Nanobody substitutions against a Corynebacterium DUF5318 protein

An aspartate in a surface loop, lying against both a framework phenylalanine and the CDR2 of a nanobody, is the most distinctive residue of this site on the DUF5318 domain-containing protein from Corynebacterium. All structures and binding outcomes described here are a model's predictions, and none comes from an assay.

Target sequence: MVEFQGQISHRFARAKTLAAWRANKVKQDTICDADSLLLAAAKFHGVPASTPCPICNKTNLREVLWVYGDELKRAAGSARSLTEIEQFAAAGLTFTVHRVEVCTNCKWNYLLMTAIAAPSYKSDT

Starting nanobody sequence: DVQLQESGGGLVQAGGSLRLSCAASGSIFSFNTVGWWRQAPGKEREFVARIRGGAFPLLADSVKGRFTISIDSAENTLALQMNRLKPEDTAVYYCFAIDGTEYWGQGTQVTVSS

Co-folded model of the target and the binder:
Amino acid sequence: MVEFQGQISHRFARAKTLAAWRANKVKQDTICDADSLLLAAAKFHGVPASTPCPICNKTNLREVLWVYGDELKRAAGSARSLTEIEQFAAAGLTFTVHRVEVCTNCKWNYLLMTAIAAPSYKSDT
Amino acid sequence: DVQLQESGGGLVQAGGSLRLSCAASGSIFSFNTVGWWRQAPGKEREFVARIRGGAFPLLADSVKGRFTISIDSAENTLALQMNRLKPEDTAVYYCFAIDGTEYWGQGTQVTVSS
């Protein structure tokens, strides 16, 4: 099993960014900047959300779990399923997880939550 | 009022490296997004790289694999490590930050000679 620790929500910062965009204080191209790797991750490894894109309103967002940390070695900097994250934690690894929303139409993307994934005391033992 | 100051630009041969830095008047971590854009003469500004939420980096496809973006928490600076530079990378590089509005630095010139 996996334990998520030190969760930080970025939803207030997200709301502030969107308000600034609606007020023409932030340009769309500075926030709709997903690269090809993030778009592919969203398309092929992402989970559909029920929320429409707040910028283009033409498609629902997709959510991606992005993992980082030295213990992950070659897996660091990649999109992973929750099952894979649970497997890494079950192997005794501690690492950072980013939950990221992505619009595959207009390239809006935002970090929703940061957490540390760690082994649970109740994993497969 | 936010002040952003770039440094580290200069002239370099193709294939060389440069490291740009951006200092902020407040904590670099207080911004939702910090990053780099560039503008070559006669061209529109082009996205280069940014970090969102202090830890979520993203680089333009044109520089991925050659450039690295990072925050130096000890120095309170945003950095852009530019490797394997090409003449096409010649531009003024601007630091930018987003927190309720856009803030932009004055830019630093990078010139890559063939």
């Amino acid at each position: 099993m996996v334990e998520f620790q030190g969760q930080i929500s970025h939803r207030f910062a997200r709301a502030k960014t969107l308000a600034a965009w609606r007020a023409n204080k932030v340009k769309q191209d500075t926030i709709c900047d997903a690269d090809s790797l993030l778009l592919a991750a969203a398309k092929f490894h992402g989970v559909p959300a029920s929320t429409p894109c707040p910028i283009c309103n033409k498609t629902n967002l997709r959510e991606v779990l992005w993992v980082y940390g030295d213990e992950l070695k070659r897996a660091a900097g990649s999109a992973r399923s929750l099952t894979e994250i649970e497997q890494f934690a079950a192997a005794g690894l501690t690492f950072t997880v980013h939950r990221v929303e992505v619009c595959t139409n207009c390239k809006w993307n935002y970090l929703l939550m940061t957490a540390i994934a760690a082994p649970s005391y109740k994993s497969d033992t | 009022d936010v002040q952003l100051q770039e440094s580290g630009g200069g002239l370099v041969q193709a294939g060389g490296s440069l490291r740009l830095s951006c200092a902020a008047s407040g904590s670099i971590f207080s911004f939702n997004t910090v990053g780099w854009w560039r503008q070559a003469p006669g061209k529109e500004r082009e996205f280069v790289a940014r970090i969102r939420g202090g830890a979520f980096p993203l680089l333009a496809d044109s520089v991925k694999g050659r450039f690295t973006i990072s925050i130096d928490s000890a120095e309170n600076t945003l950095a852009l490590q530019m490797n394997r530079l090409k003449p096409e990378d010649t531009a003024v590089y601007y630091c930018f930050a987003i927190d309720g509005t856009e803030y932009w630095g004055q830019g630093t010139q990078v010139t890559v000679s063939s």

Numbering is sequential along each chain and follows no antibody scheme. The aspartate is target Asp33. On one side of it lie the target's Lys25, Val26, Lys27 and Thr30, which face CDR3, and on another lie the strand residues Val100, Asn109, Tyr110 and Leu111, which face CDR2. Every substitution is in the nanobody, and each trial is compared with the parent sequence, meaning the best design up to that point.

Trial 1 makes Leu58Thr in CDR2, where the leucine rests against target Asp33, Ala34 and Asp35. The variant is predicted to bind far worse, and the model cannot place it reliably. Threonine is shorter, more polar and branched near the backbone, so it probably fails to cover this loop.

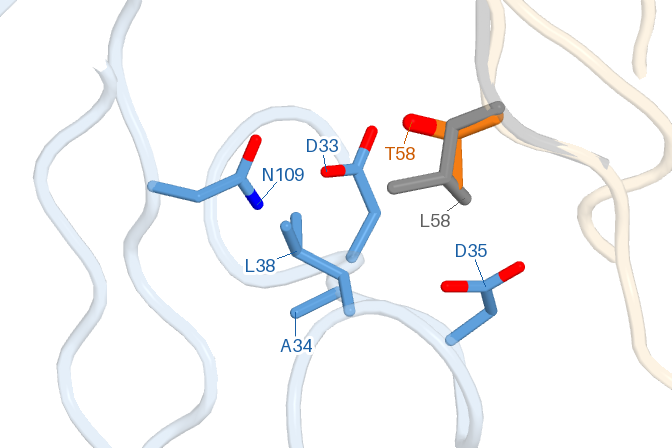
Leu58Thr laid onto the parent's pose near target Asp33, Ala34 and Asp35, with the old side chain gray, the new one orange and target residues blue. The close-ups each come from a single predicted structure, whose polar contacts are dashed; a bond that most other predictions lack is treated as absent in the text.

Trial 2 combines Arg50Lys/Leu58Tyr. Besides the leucine, it replaces a CDR2 arginine that forms a salt bridge with target Asp33 and a hydrogen bond with Asn109. It ranks far lower, with no dependable pose. Lysine keeps the charge but may not bridge both partners, while tyrosine may crowd the loop; either could be responsible.

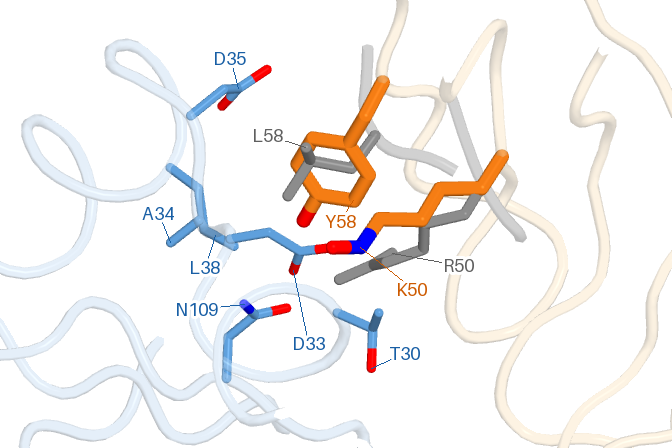
Arg50Lys/Leu58Tyr with target Asp33, Ala34, Asp35 and Asn109.

Trial 3, Leu58Asn/Thr101His, changes the same leucine and a CDR3 threonine that hydrogen-bonds to the backbone of target Lys25. Computed binding goes down sharply and the arrangement of the complex is uncertain. Asparagine gives up the nonpolar surface at position 58, which could be enough, although the histidine's share is unknown.

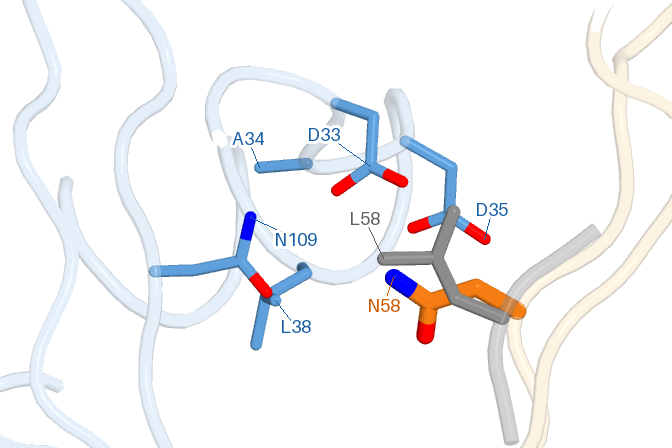
Leu58Asn with target Asp33, Ala34, Asp35 and Leu38.

In trial 4, Leu58Phe puts an aromatic ring in place of the leucine over target Asp33 to Asp35. This variant ranks far lower and also lacks a trustworthy pose. Hydrophobicity alone appears insufficient, since a broad, rigid ring may not fit where leucine does.

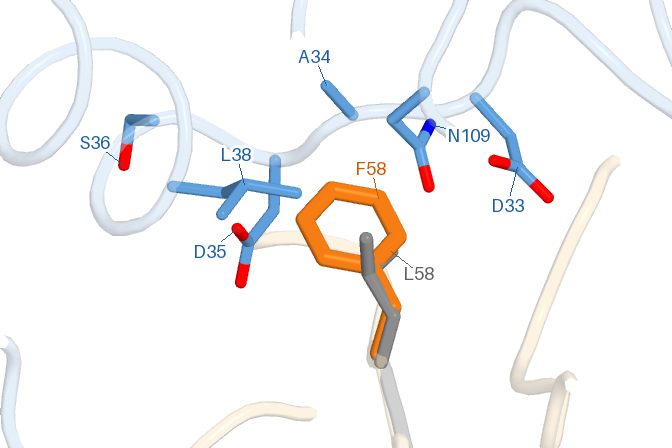
Leu58Phe laid onto the parent's pose, with target Asp33 to Ser36 and Leu38.

Trial 5 tests Asp99Trp in CDR3, where the aspartate forms a salt bridge with target Lys16. It is predicted to bind worse, and its placement is unclear. The likely cost is the lost charge pair, though the bulk of tryptophan may contribute.

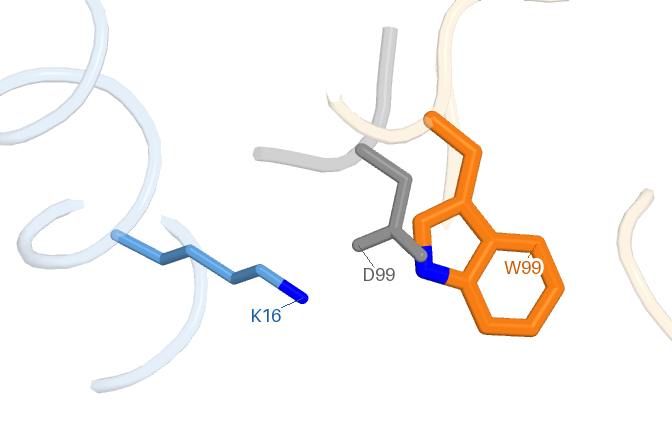
Asp99Trp with target Lys16.

Trial 6 makes Ile98Asp at the neighboring position, whose isoleucine lies against target Val26. Computed binding falls steeply, and no convincing complex emerges. A carboxylate beside a valine would shed water without gaining a partner, which plausibly accounts for the drop.

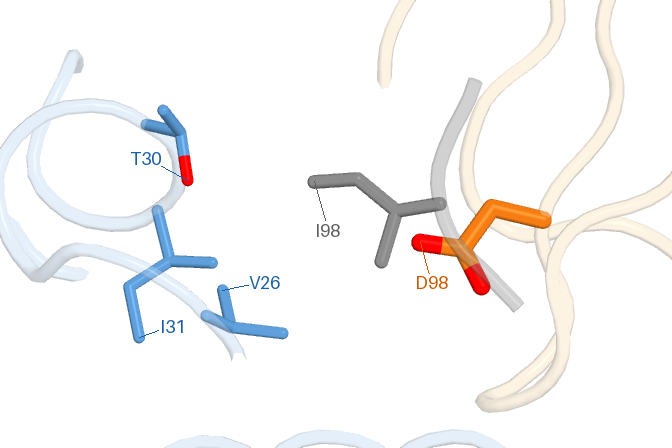
Ile98Asp with target Val26, Thr30 and Ile31.

Trial 7, Ala55Asn/Leu59Lys, alters CDR2 residues that only graze target His98 and Asp35, respectively. The pair ranks lower and is not docked with confidence. Such marginal contacts do not explain the result.

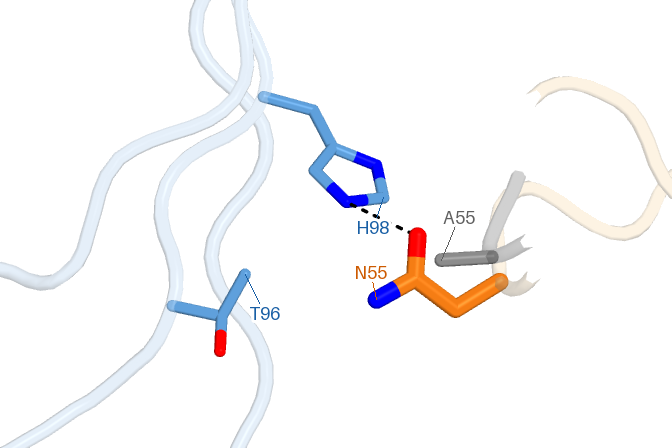
Ala55Asn with target Thr96 and His98.

Trial 8 pairs Arg50Gln/Phe56Leu. The arginine engages target Asp33 and Asn109, and the CDR2 phenylalanine covers target Leu38, Val100 and Leu111. The variant is predicted to bind much worse, again without a reliable pose. Losing the charge and shrinking the hydrophobic cover are both plausible causes, and the trial does not separate them.

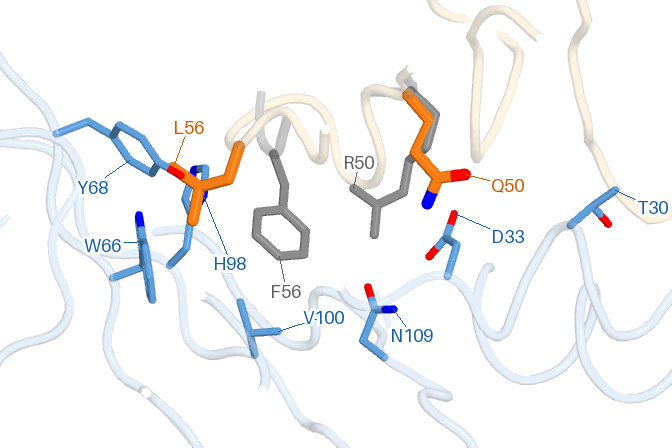
Arg50Gln/Phe56Leu laid onto the parent's pose, with target Asp33, Val100 and Asn109.

Trial 9 makes Arg52Gln. This CDR2 arginine also forms a salt bridge with target Asp33, hydrogen-bonds to the Thr30 backbone and to both the backbone and side chain of Asn109, and leans on Tyr110. Computed binding goes up by a large margin, and the variant becomes the parent sequence. Gln52 keeps the contact with Tyr110 and hydrogen-bonds to the backbone of target Leu111. One interpretation is that the arginines at positions 50 and 52 crowd each other around Asp33, and that a shorter, neutral side chain relieves this while still holding the strand.

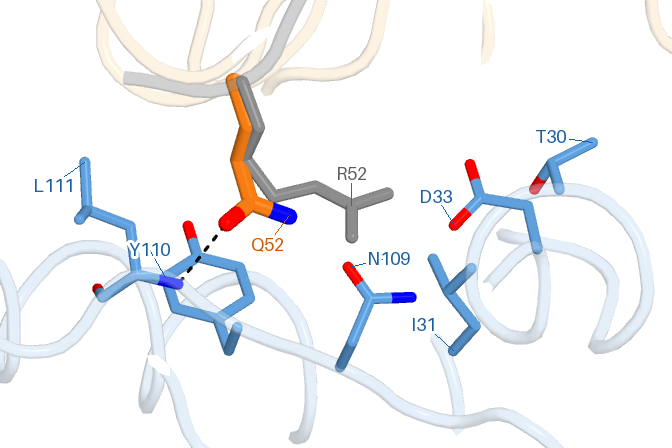
Arg52Gln with target Thr30, Asp33, Asn109, Tyr110 and Leu111.

Trial 10 applies Arg50Ala to the new parent, in which Arg50 still pairs with target Asp33 and Asn109. It ranks far lower, and the model finds no firm placement. This substitution isolates position 50 and suggests that, with Gln52 present, the remaining arginine is needed to satisfy Asp33.

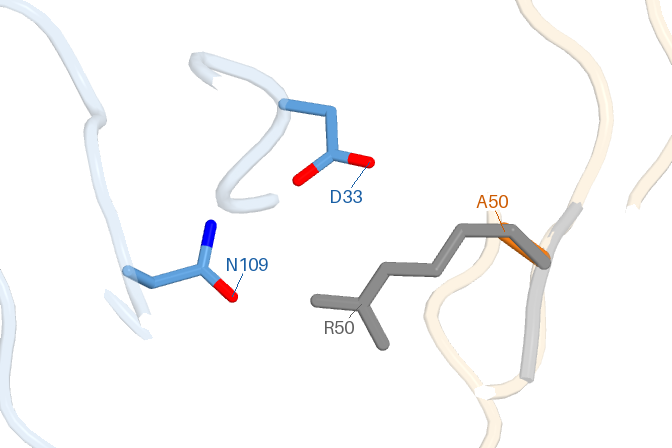
Arg50Ala laid onto the parent's pose, with target Asp33 and Asn109.

Trial 11 tests Glu102Pro in CDR3. The glutamate makes a backbone-to-backbone hydrogen bond with target Lys25, touches Val26, and hydrogen-bonds to Thr30 and the Lys27 backbone. The variant is predicted to bind far worse. Proline lies against Lys25 and Val26 but makes none of those bonds, as expected of a residue with no backbone NH or polar side chain. Other contacts shift too, including loss of the salt bridge from nanobody Asp99 to target Lys16, so the disturbance probably spreads along CDR3.

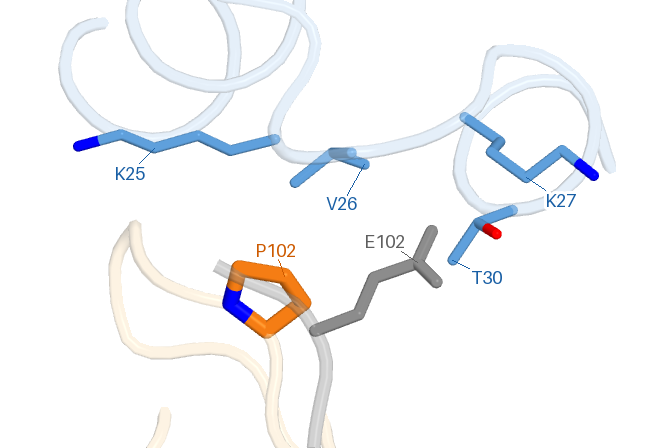
Glu102Pro with target Lys25, Val26, Lys27 and Thr30.

Trial 12 combines Asn32Leu/Phe56Tyr. In the parent, the CDR1 asparagine touches target Ala13 and hydrogen-bonds to Thr17, while Phe56 covers Leu38, Val100 and Leu111. The pair ranks higher and is carried forward as the parent sequence. Leu32 sits against target Ala13 and Lys16, and Tyr56 retains Val100 and Leu111 while trading the Leu38 contact for a hydrogen bond to Asn109. Framework Arg45 also gains a salt bridge with target Asp29, though it approaches the like charge of Lys27. Nonpolar contact with the helix and the added hydroxyl may each help, but neither can be credited alone.

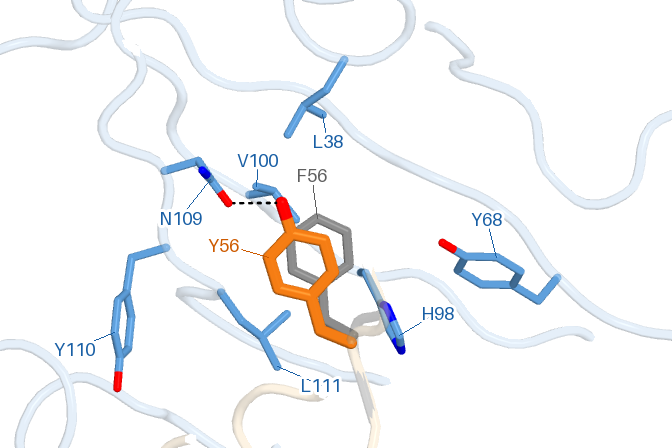
Phe56Tyr with target Leu38, Val100, Asn109 and Leu111.

Trial 13 makes Gly53Asn, at a CDR2 glycine that just brushes target His10. Computed binding is essentially unchanged, and the parent is kept. Asn53 contacts target His10 and Tyr110 and hydrogen-bonds to the latter. These gains may be offset by the cost of burying an amide or giving up glycine's flexibility.

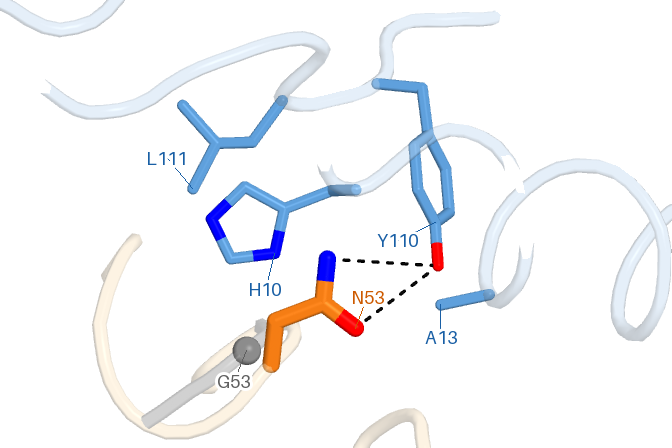
Gly53Asn with target His10, Ala13, Tyr110 and Leu111.

Trial 14, Thr101Glu/Glu102Gln, changes the threonine bonded to the target's Lys25 backbone and the glutamate that holds Lys25 to Lys27 and Thr30. It is predicted to bind worse. Glu101 touches Lys25 without the hydrogen bond, whereas Gln102 keeps the glutamate's hydrogen bonds. The loss could reflect the missing threonine hydroxyl or weaker bonding by a neutral residue at position 102.

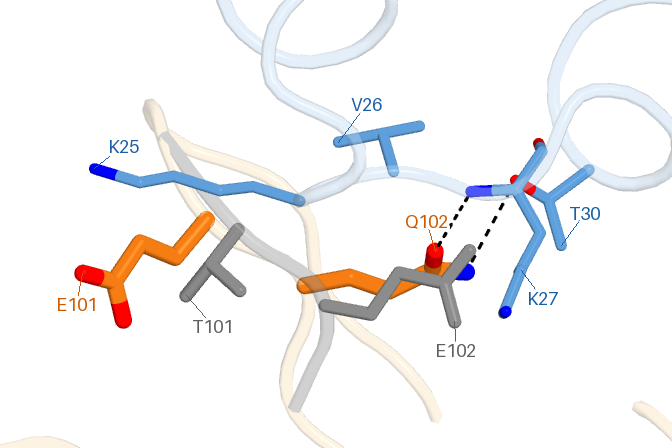
Thr101Glu/Glu102Gln with target Lys25, Val26, Lys27 and Thr30.

Trial 15 makes Leu58Met, at a leucine that now contacts target Asp33 and Asp35. The variant ranks about level with the parent, which stays in place. Met58 also reaches target Ala34 and Leu38, while nanobody Leu32 loses its contacts with Ala13 and Lys16. Given the earlier substitutions here, made on a different parent, the position seems to suit a flexible aliphatic chain of roughly leucine's size.

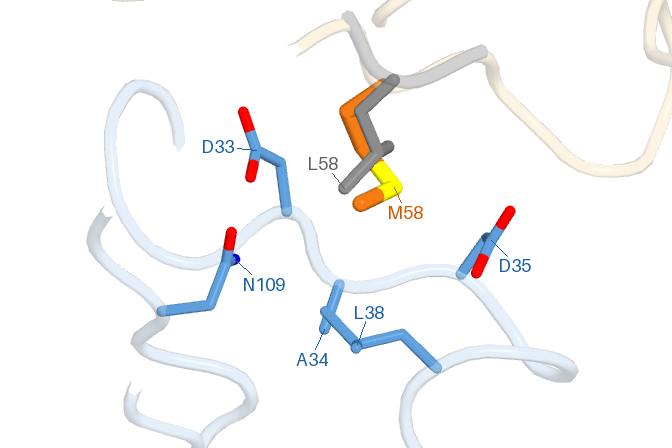
Leu58Met with target Asp33, Ala34, Asp35 and Leu38.

Trial 16 pairs Leu32Asn/Glu102Gln, replacing the leucine against target Ala13 and Lys16 and the glutamate along the Lys25 loop. Computed binding goes down markedly. Asn32 only skims target Ala13, Thr17 and Tyr110. Gln102 again preserves its hydrogen bonds, but it leaves Val26, and nanobody Thr101 loses its bond to Lys25. Both CDR1 and CDR3 appear to loosen, and the blame cannot be divided.

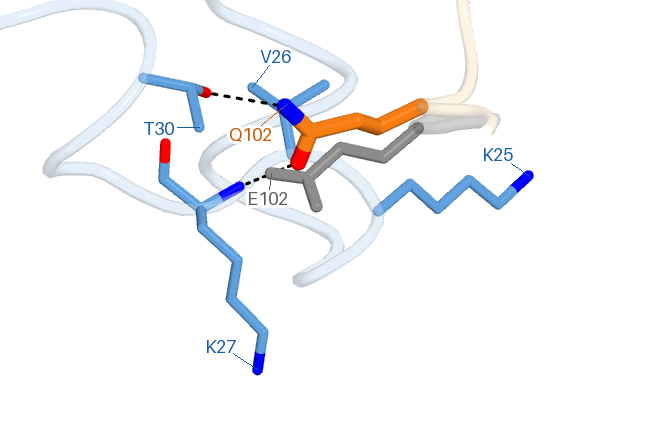
Glu102Gln with target Lys25, Val26, Lys27 and Thr30.

Trial 17, Leu32Asp/Tyr56Phe, replaces the same leucine and the tyrosine that covers target Val100 and Leu111 and bonds to Asn109. It ranks far lower. Asp32 makes only glancing contacts and forms no salt bridge with nearby target Lys16. Phe56 lies against target Leu38, Trp66, Val100 and Leu111 but cannot bond to Asn109. The result is consistent with a preference for a nonpolar residue at position 32, although the lost hydroxyl may also matter.

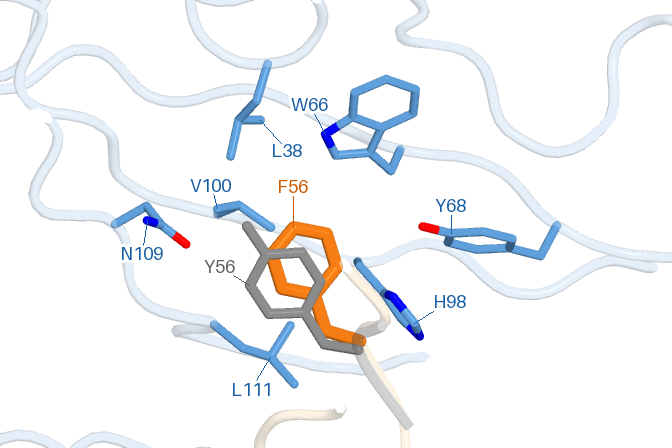
Tyr56Phe with target Leu38, Trp66, Val100, Asn109 and Leu111.

The best design overall is the trial 12 variant, carrying Asn32Leu/Arg52Gln/Phe56Tyr. It is predicted to bind far better than the starting nanobody, and its interface is modelled with confidence.

Final nanobody sequence: DVQLQESGGGLVQAGGSLRLSCAASGSIFSFLTVGWWRQAPGKEREFVARIQGGAYPLLADSVKGRFTISIDSAENTLALQMNRLKPEDTAVYYCFAIDGTEYWGQGTQVTVSS

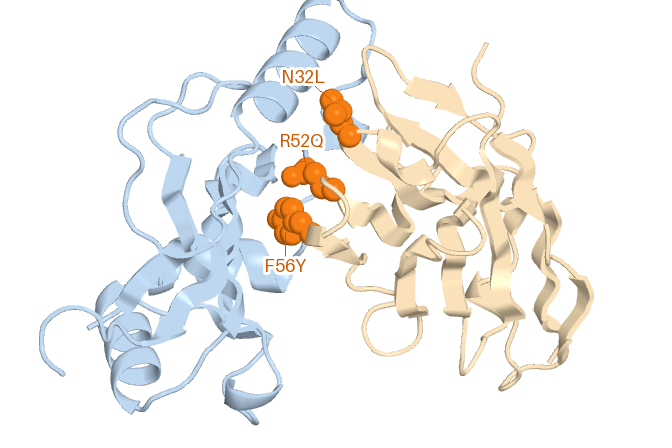
The final complex, with the target pale blue, the nanobody pale orange and the side chains that differ from the start as orange spheres.

Against this target, the predictions favor an arginine at nanobody position 50 for target Asp33 and Asn109, with a neutral glutamine beside it at 52 for the Tyr110 and Leu111 strand. Position 58 suits leucine or methionine over the Asp33 to Asp35 loop. Leucine at 32 and tyrosine at 56 are favored as a pair, facing the Ala13 helix and the Val100 and Leu111 patch. In CDR3, the predictions favor nonpolar Ile98 against target Val26, acidic Asp99 opposite Lys16, and the hydrogen bonding of Thr101 and Glu102 to the Lys25 loop, though the threonine is never changed alone. Framework Trp37, Arg45, Phe47, Asp61 and Lys64 also contact the target between Lys27 and Ser36, but remain untested. The predictions disfavor removing Arg50, a second arginine at 52, a small polar or aromatic residue at 58, an acid at 98, tryptophan at 99 and proline at 102.